# Tuning an antibody against a cyanophage baseplate plug protein

We begin with an antibody Fv that sits, mostly by its light chain, on strands and loops near the two ends of its target's sequence. That target is a cyanophage baseplate Pam3 plug gp18 domain-containing protein. Nobody has measured binding here, so every structure and outcome we discuss is a computed prediction.

Target: MADSRYAFTPSENNNPPFQITVTLDGGNYIFKTWYNIYSRRWFFTLSDLNQNVIRNAPLISSTEALDINLVFNLFSQNTLIYRDDLGFIYVKDVSSS

Starting design: VH: EVQLVQSGAEVKKPGESLKISCKASGYSFTSYWIGWVRQMPGKGLEWMGIIDPGNSDTRYSPSFQGQVTISADKSISTAYLQWSSLKASDTAMYYCARTDLNTGIEDYWGQGTLVTVSS VL: DIQMTQSPSSLSASVGDRVTITCQASQDILFALNWYQQKPGKAPKLLIYDAKKLQTGVPSRFSGSGSGTDFTLTISSLQPEDIATYYCQQNVYRDRRTFGQGTKVEIK

Predicted complex (target, then binder):
Amino acid sequence: MADSRYAFTPSENNNPPFQITVTLDGGNYIFKTWYNIYSRRWFFTLSDLNQNVIRNAPLISSTEALDINLVFNLFSQNTLIYRDDLGFIYVKDVSSS
Amino acid sequence: EVQLVQSGAEVKKPGESLKISCKASGYSFTSYWIGWVRQMPGKGLEWMGIIDPGNSDTRYSPSFQGQVTISADKSISTAYLQWSSLKASDTAMYYCARTDLNTGIEDYWGQGTLVTVSS
Amino acid sequence: DIQMTQSPSSLSASVGDRVTITCQASQDILFALNWYQQKPGKAPKLLIYDAKKLQTGVPSRFSGSGSGTDFTLTISSLQPEDIATYYCQQNVYRDRRTFGQGTKVEIK
Repeated sequence: MADSRYAFTPSENNNPPFQITVTLDGGNYIFKTWYNIYSRRWFFTLSDLNQNVIRNAPLISSTEALDINLVFNLFSQNTLIYRDDLGFIYVKDVSSS
Repeated sequence: EVQLVQSGAEVKKPGESLKISCKASGYSFTSYWIGWVRQMPGKGLEWMGIIDPGNSDTRYSPSFQGQVTISADKSISTAYLQWSSLKASDTAMYYCARTDLNTGIEDYWGQGTLVTVSS
Repeated sequence: DIQMTQSPSSLSASVGDRVTITCQASQDILFALNWYQQKPGKAPKLLIYDAKKLQTGVPSRFSGSGSGTDFTLTISSLQPEDIATYYCQQNVYRDRRTFGQGTKVEIK
């Protein structure tokens, strides 16, 4: 599977809420972002196609120097990172890195 | 069917103002960005800037910052490129293009508007 | 700004030839490299995005490769309808672009 990216910028224009379908380890999952007003941080929710939540965690940005895998310990063939500086979410094939 | 239809060719003199249009159809106008590209006669493509029609946020190439104005009217699904005072060096073909929000690429292009500026 | 340099500036080849066009970025752009075809008098048309993904409706003789700073567009068997100028374009940042200077392809 080729690497993929999805445009996302956490800003005032979050209507409708950001939602994409991503392929991880050959399966399809729903990735949503939302703003947590208590912590003043963006979060993501990863769920299966039946809307069962797999992970709900802060949307932490990777940098050029350091990838932070948002789905650590959940998948073996793919990593999922967010690059706030570039304005994209990346789904990377582990074999291509 | 996605279409971007640009306004017709323009012949202008230096110092005149001009506003050219790019009318979008076949999709939800505020769900995609619109970019503008210049191509001077016999030359390559130059990216000018981009607009989010939903909130009018714009970004310009440094080469075009302060030289043109990019705008949109979402009630009629139309993006605009505007000069307050044309120069002969503005003679070129101008394209609008739709930017896919998922990939960030220009997937559909207008037919182009030829602008000729001469005395 | 990220500069994109294409090679060659122009080329001539026979029908059926394998044609290779290269594009070099002035800094790492990951896989954010797109290829456009522009036929004379027409608007550009997207061929390949994100280095190697083929756009819908584009013939399979077109392919892309590379990552980082060095990228290649390949036409496996040149056809008469492939006469065009080809541009690479980077969009590693969501809100900005840079085009290469173009490569003109002709049939000899």

Antibody residues carry HC for heavy chain or LC for light chain, and unlabelled residues are the target's. Numbering runs sequentially along each chain.

Look first at the target's R5. LC D50 forms a salt bridge with it, LC N91 hydrogen-bonds to it, and LC F31 lies across it and D3, S4 and Y90. Nearby, LC K53 bonds to S4 and the D3 backbone, and LC L30 rests on Y90.

LC V92 and LC Y93 cover L86, the tyrosine also reaching D85. LC R94 stretches over A7, G87 and F88, bonds to T9, and pairs backbones with L86. The heavy chain offers a backbone hydrogen bond between HC N102 and A7.

## 1. HC D52K, LC N91S and LC Y93L

Our first mutant combines HC D52K, LC N91S and LC Y93L, and the prediction hardly moves. HC position 52 has no lasting contact either way, and the serine keeps the bonds to R5. The leucine holds L86 but gives up D85, while LC R94 loses its backbone pairing and new packing appears at A2 and A7. We keep the starting design.

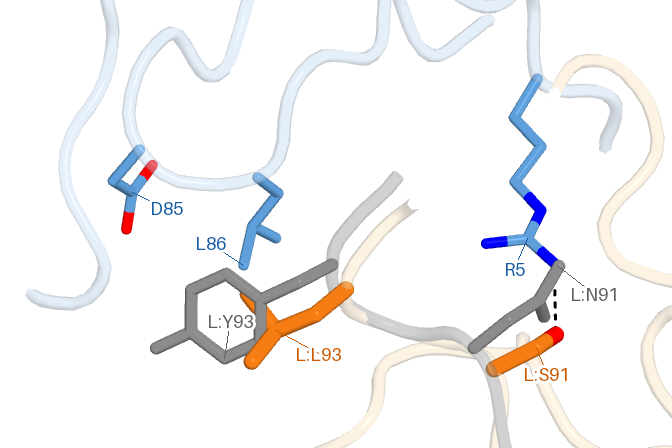
LC Y93L and LC N91S beside R5, D85 and L86, with old side chains gray, new ones orange and target residues blue. Each close-up shows one of several predicted models, with close polar atoms joined by dashes; some don't hold up in repeat predictions, and the text doesn't count them.

## 2. HC L101F

HC L101F, on its own, brings a predicted gain and becomes the running best. Leucine and phenylalanine both merely graze A7 from the third heavy-chain loop, so the contacts don't tell us why.

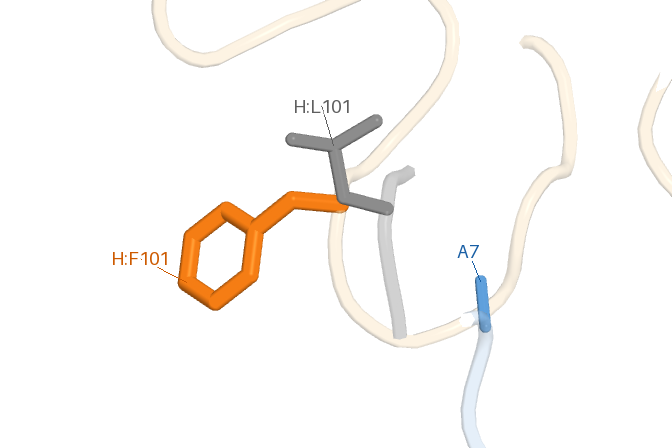
HC L101F next to A7.

## 3. LC A32T, LC N91D and LC R94K

With LC A32T, LC N91D and LC R94K we get a predicted loss. R5 actually gains packing from the threonine and a salt bridge from the aspartate. But the lysine keeps only T9 and F88, dropping A7, G87 and the L86 backbone bond. Arginine's broad, flat tip may suit this surface better, though we can't separate the three mutations.

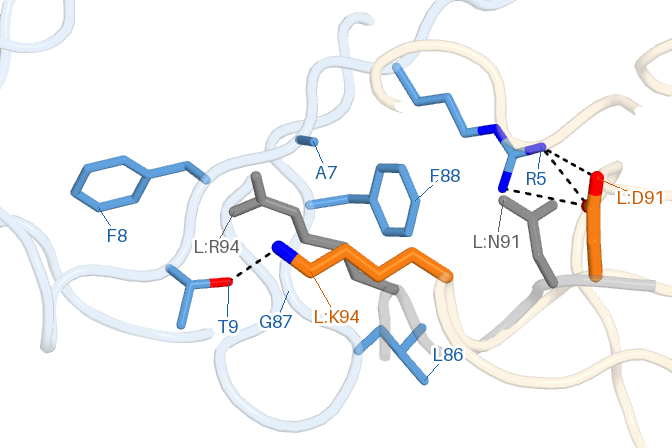
LC R94K and LC N91D among R5, A7, T9, L86 and F88.

## 4. HC S31I, HC N55Q and HC F101R

Next come HC S31I, HC N55Q and HC F101R, for a predicted gain. None of these positions had a firm contact before. Now the isoleucine sits against P16, whose ring suits a nonpolar partner, and the longer glutamine hydrogen-bonds to S11. The arginine leans on P16 and bonds to its backbone. Engaging this target loop probably explains the gain, and all three mutations go forward.

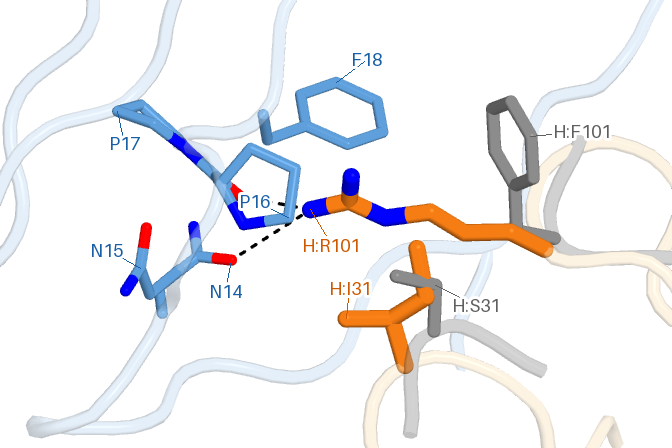
HC F101R and HC S31I at the target stretch from N14 to F18.

## 5. HC Q55M, LC D50T and LC Y93N

HC Q55M, LC D50T and LC Y93N produce a large predicted loss. The antibody has no reliable placement, so we can reason only from the old contacts. Threonine lacks the charge to pair with R5, methionine is a poor hydrogen-bond partner for S11, and asparagine offers L86 less surface. Any of these could contribute.

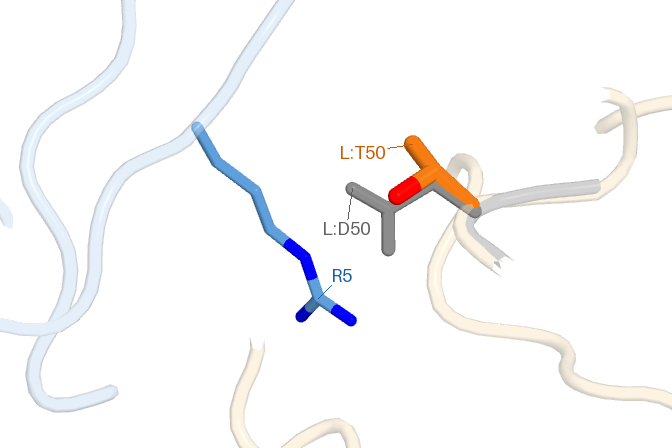
LC D50T near R5, with the mutant laid onto the earlier design's pose.

## 6. HC I31W, HC N102M and LC Y93K

Try HC I31W, LC Y93K and HC N102M, and the prediction stays about level. Tryptophan adds N15 to the P16 contact, and methionine keeps the A7 backbone bond while reaching Y6 and I20. Lysine retains L86 but not D85. Extra packing doesn't guarantee progress, and the running best stands.

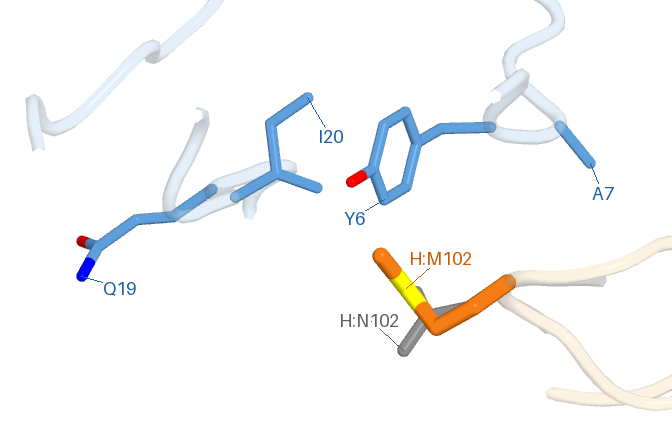
HC N102M with Y6, A7, Q19 and I20.

## 7. HC N102Q, HC I105F and LC D50E

For HC N102Q, HC I105F and LC D50E, the predicted loss is large. The glutamine loses the A7 backbone bond, and the phenylalanine gives up a faint contact with R5. Glutamate preserves the R5 salt bridge but not the packing. Elsewhere, HC R101 leaves P16 and LC K53 loses its bond to S4. Keeping the charge pair is apparently not enough.

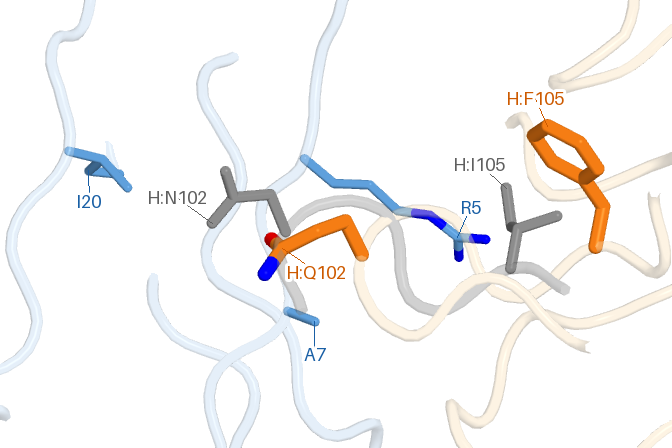
HC N102Q and HC I105F near R5, A7 and I20.

## 8. HC R101Q, LC N91D and LC V92G

This mutant carries HC R101Q, LC N91D and LC V92G, and it suffers a steep predicted loss. No dependable arrangement emerges. The replaced residues held P16, R5 and L86 respectively, so three separate patches are altered at once. LC N91D has now appeared in two losing mutants, but never alone.

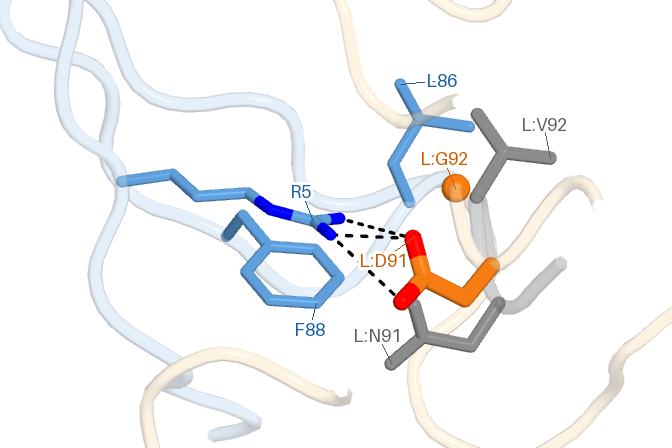
LC V92G and LC N91D with R5, L86 and F88.

## 9. LC Y93G

The single mutation LC Y93G gives a predicted loss. Without the ring that covered D85 and L86, glycine only brushes L86 and F88. The antibody shifts, gaining bonds to D3 and Y90 but losing those to P16 and S4. Leucine and lysine both kept L86 in mutants that held level, so a side chain covering L86 seems to matter more than an aromatic ring.

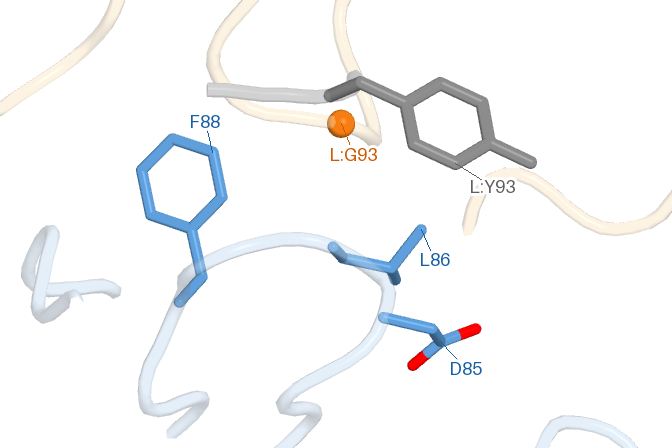
LC Y93G beside D85, L86 and F88.

## 10. HC I31L, LC V92N and LC R94H

Together, HC I31L, LC V92N and LC R94H lead to a large predicted loss. Leucine still meets P16, although HC R101 loses its bond there. The polar asparagine only skims L86, where valine sat firmly. Histidine keeps G87, F88 and the L86 backbone but misses A7 and T9. The light-chain changes look the likelier causes.

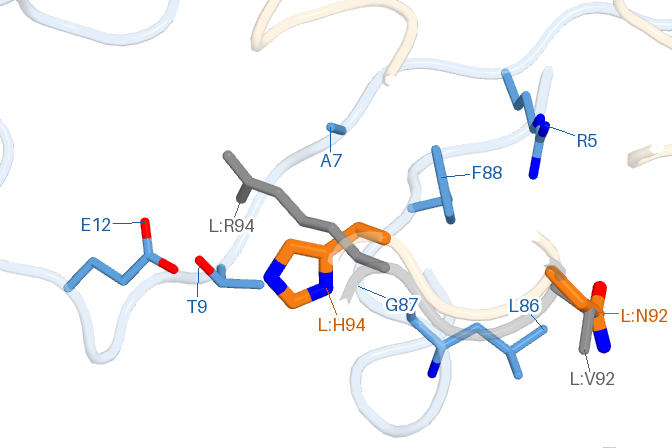
LC R94H and LC V92N among R5, A7, T9, L86, G87 and F88.

## 11. LC R94Y

Now take LC R94Y by itself: a predicted loss. Tyrosine keeps A7, F88 and the backbone pairing, but loses G87 and rests against T9 without hydrogen-bonding. Bonds to P16 and S4 disappear elsewhere. Lysine, histidine and tyrosine each reproduce only part of arginine's contacts, suggesting that this site favors its combination of reach, flat surface and hydrogen-bond donors.

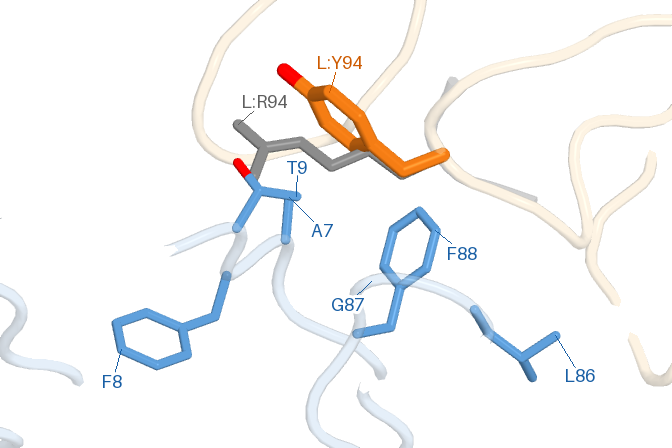
LC R94Y with A7, T9, L86, G87 and F88.

## 12. HC R101L, LC L30F and LC V92G

HC R101L, LC L30F and LC V92G add up to a large predicted loss. The phenylalanine extends from Y90 to the target's A2 and K92. However, leucine abandons P16, and glycine has no side chain to lay on L86. The antibody moves and, despite some new contacts, loses the A7 backbone bond and the S4 bond. Those losses plausibly outweigh the additions.

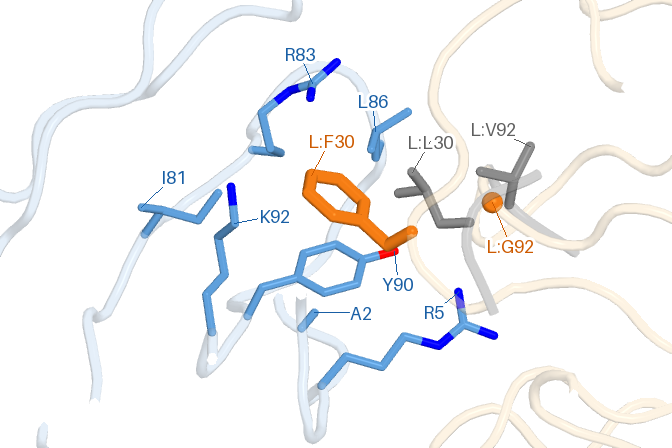
LC L30F and LC V92G near the target's A2, R5, L86, Y90 and K92.

## 13. HC W33S

HC W33S alone causes a large predicted loss. The tryptophan only grazes T9, and serine makes no lasting contact, so little changes directly. Notice, though, that HC R101 comes off P16. The bulky ring may support the neighbouring heavy-chain loops, but that is an inference.

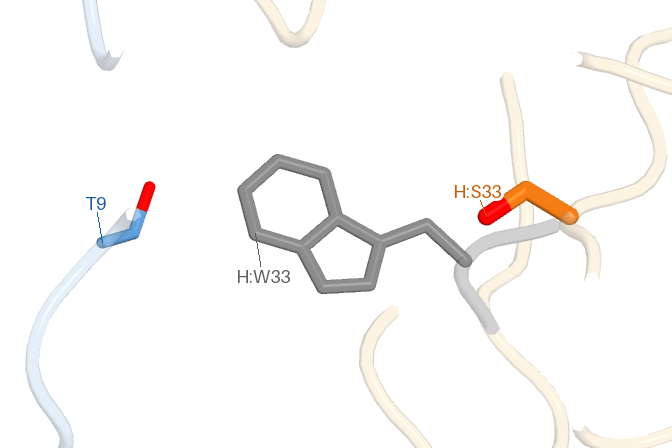
HC W33S beside T9.

## 14. HC Q55T, HC N102R and HC G104S

From HC Q55T, HC N102R and HC G104S we get a predicted gain. The arginine keeps the A7 backbone pairing and adds another bond to that backbone, a salt bridge with E12 and packing against F18. A long, positive side chain seems well matched to these acidic and aromatic neighbours.

The serine meets F88, where glycine only brushed A7, and the threonine trades the S11 bond for packing on N13. HC T30 and HC R101 also bond to N13, though the latter loses its P16 packing. All three mutations join the running best and share the credit.

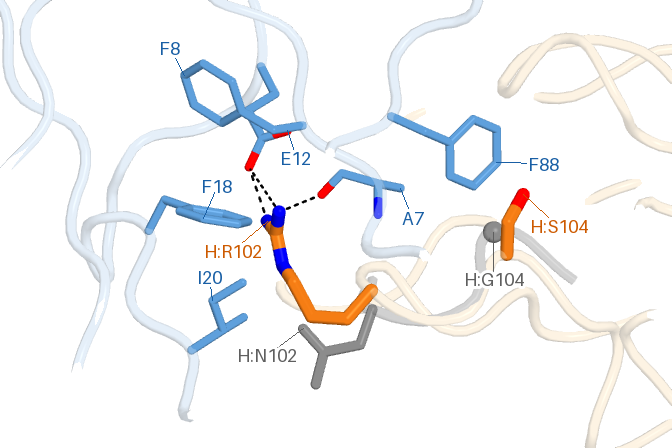
HC N102R and HC G104S among A7, E12, F18 and F88.

## 15. HC D57I, HC R102L and LC N91K

With HC D57I, HC R102L and LC N91K, a large predicted loss follows, and no trustworthy placement is found. Leucine cannot form the E12 salt bridge, and lysine would put a positive charge beside R5. Either could hurt. HC D57 only brushed S11, but we can't clear that mutation.

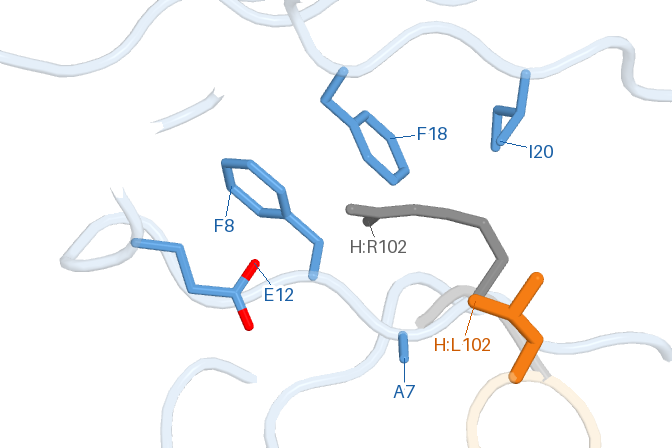
HC R102L with A7, F8, E12, F18 and I20.

## The best design

Mutant 14 is our overall best, a large predicted gain over the start, with a confidently modelled interface. It carries HC S31I, HC N55T, HC L101R, HC N102R and HC G104S, and its light chain is unchanged.

Final design: VH: EVQLVQSGAEVKKPGESLKISCKASGYSFTIYWIGWVRQMPGKGLEWMGIIDPGTSDTRYSPSFQGQVTISADKSISTAYLQWSSLKASDTAMYYCARTDRRTSIEDYWGQGTLVTVSS VL: DIQMTQSPSSLSASVGDRVTITCQASQDILFALNWYQQKPGKAPKLLIYDAKKLQTGVPSRFSGSGSGTDFTLTISSLQPEDIATYYCQQNVYRDRRTFGQGTKVEIK

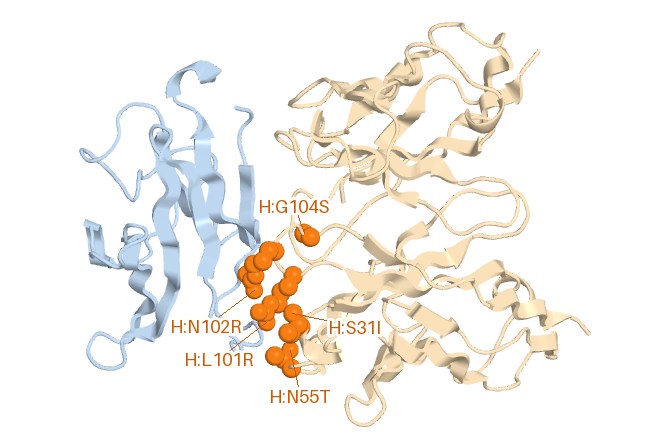
The whole final complex, with the target pale blue, the binder pale orange and side chains that differ from the start as orange spheres.

## What this target wants

The predictions favor a light chain that surrounds R5 and covers L86. Around R5, that means acidic LC D50, aromatic LC F31 and a neutral hydrogen-bonding residue at LC position 91. At L86, it means nonpolar LC V92 and a substantial side chain at LC position 93, with LC R94 spanning from the L86 backbone to T9.

For the heavy chain, they favor reaching the stretch from S11 to F18. Nonpolar HC I31 covers P16, HC R101 bonds to the N13 and P16 backbones, and HC R102 links A7, E12 and F18. Small side chains at HC T55 and HC S104 meet N13 and F88. These arrived in groups, so their individual worth is uncertain.

The clearest things to avoid are shrinking HC W33 to serine, stripping LC Y93 to glycine and swapping LC R94 for tyrosine. With less certainty, the predictions also disfavor changing LC D50, charging LC position 91, or putting glycine or asparagine at LC position 92.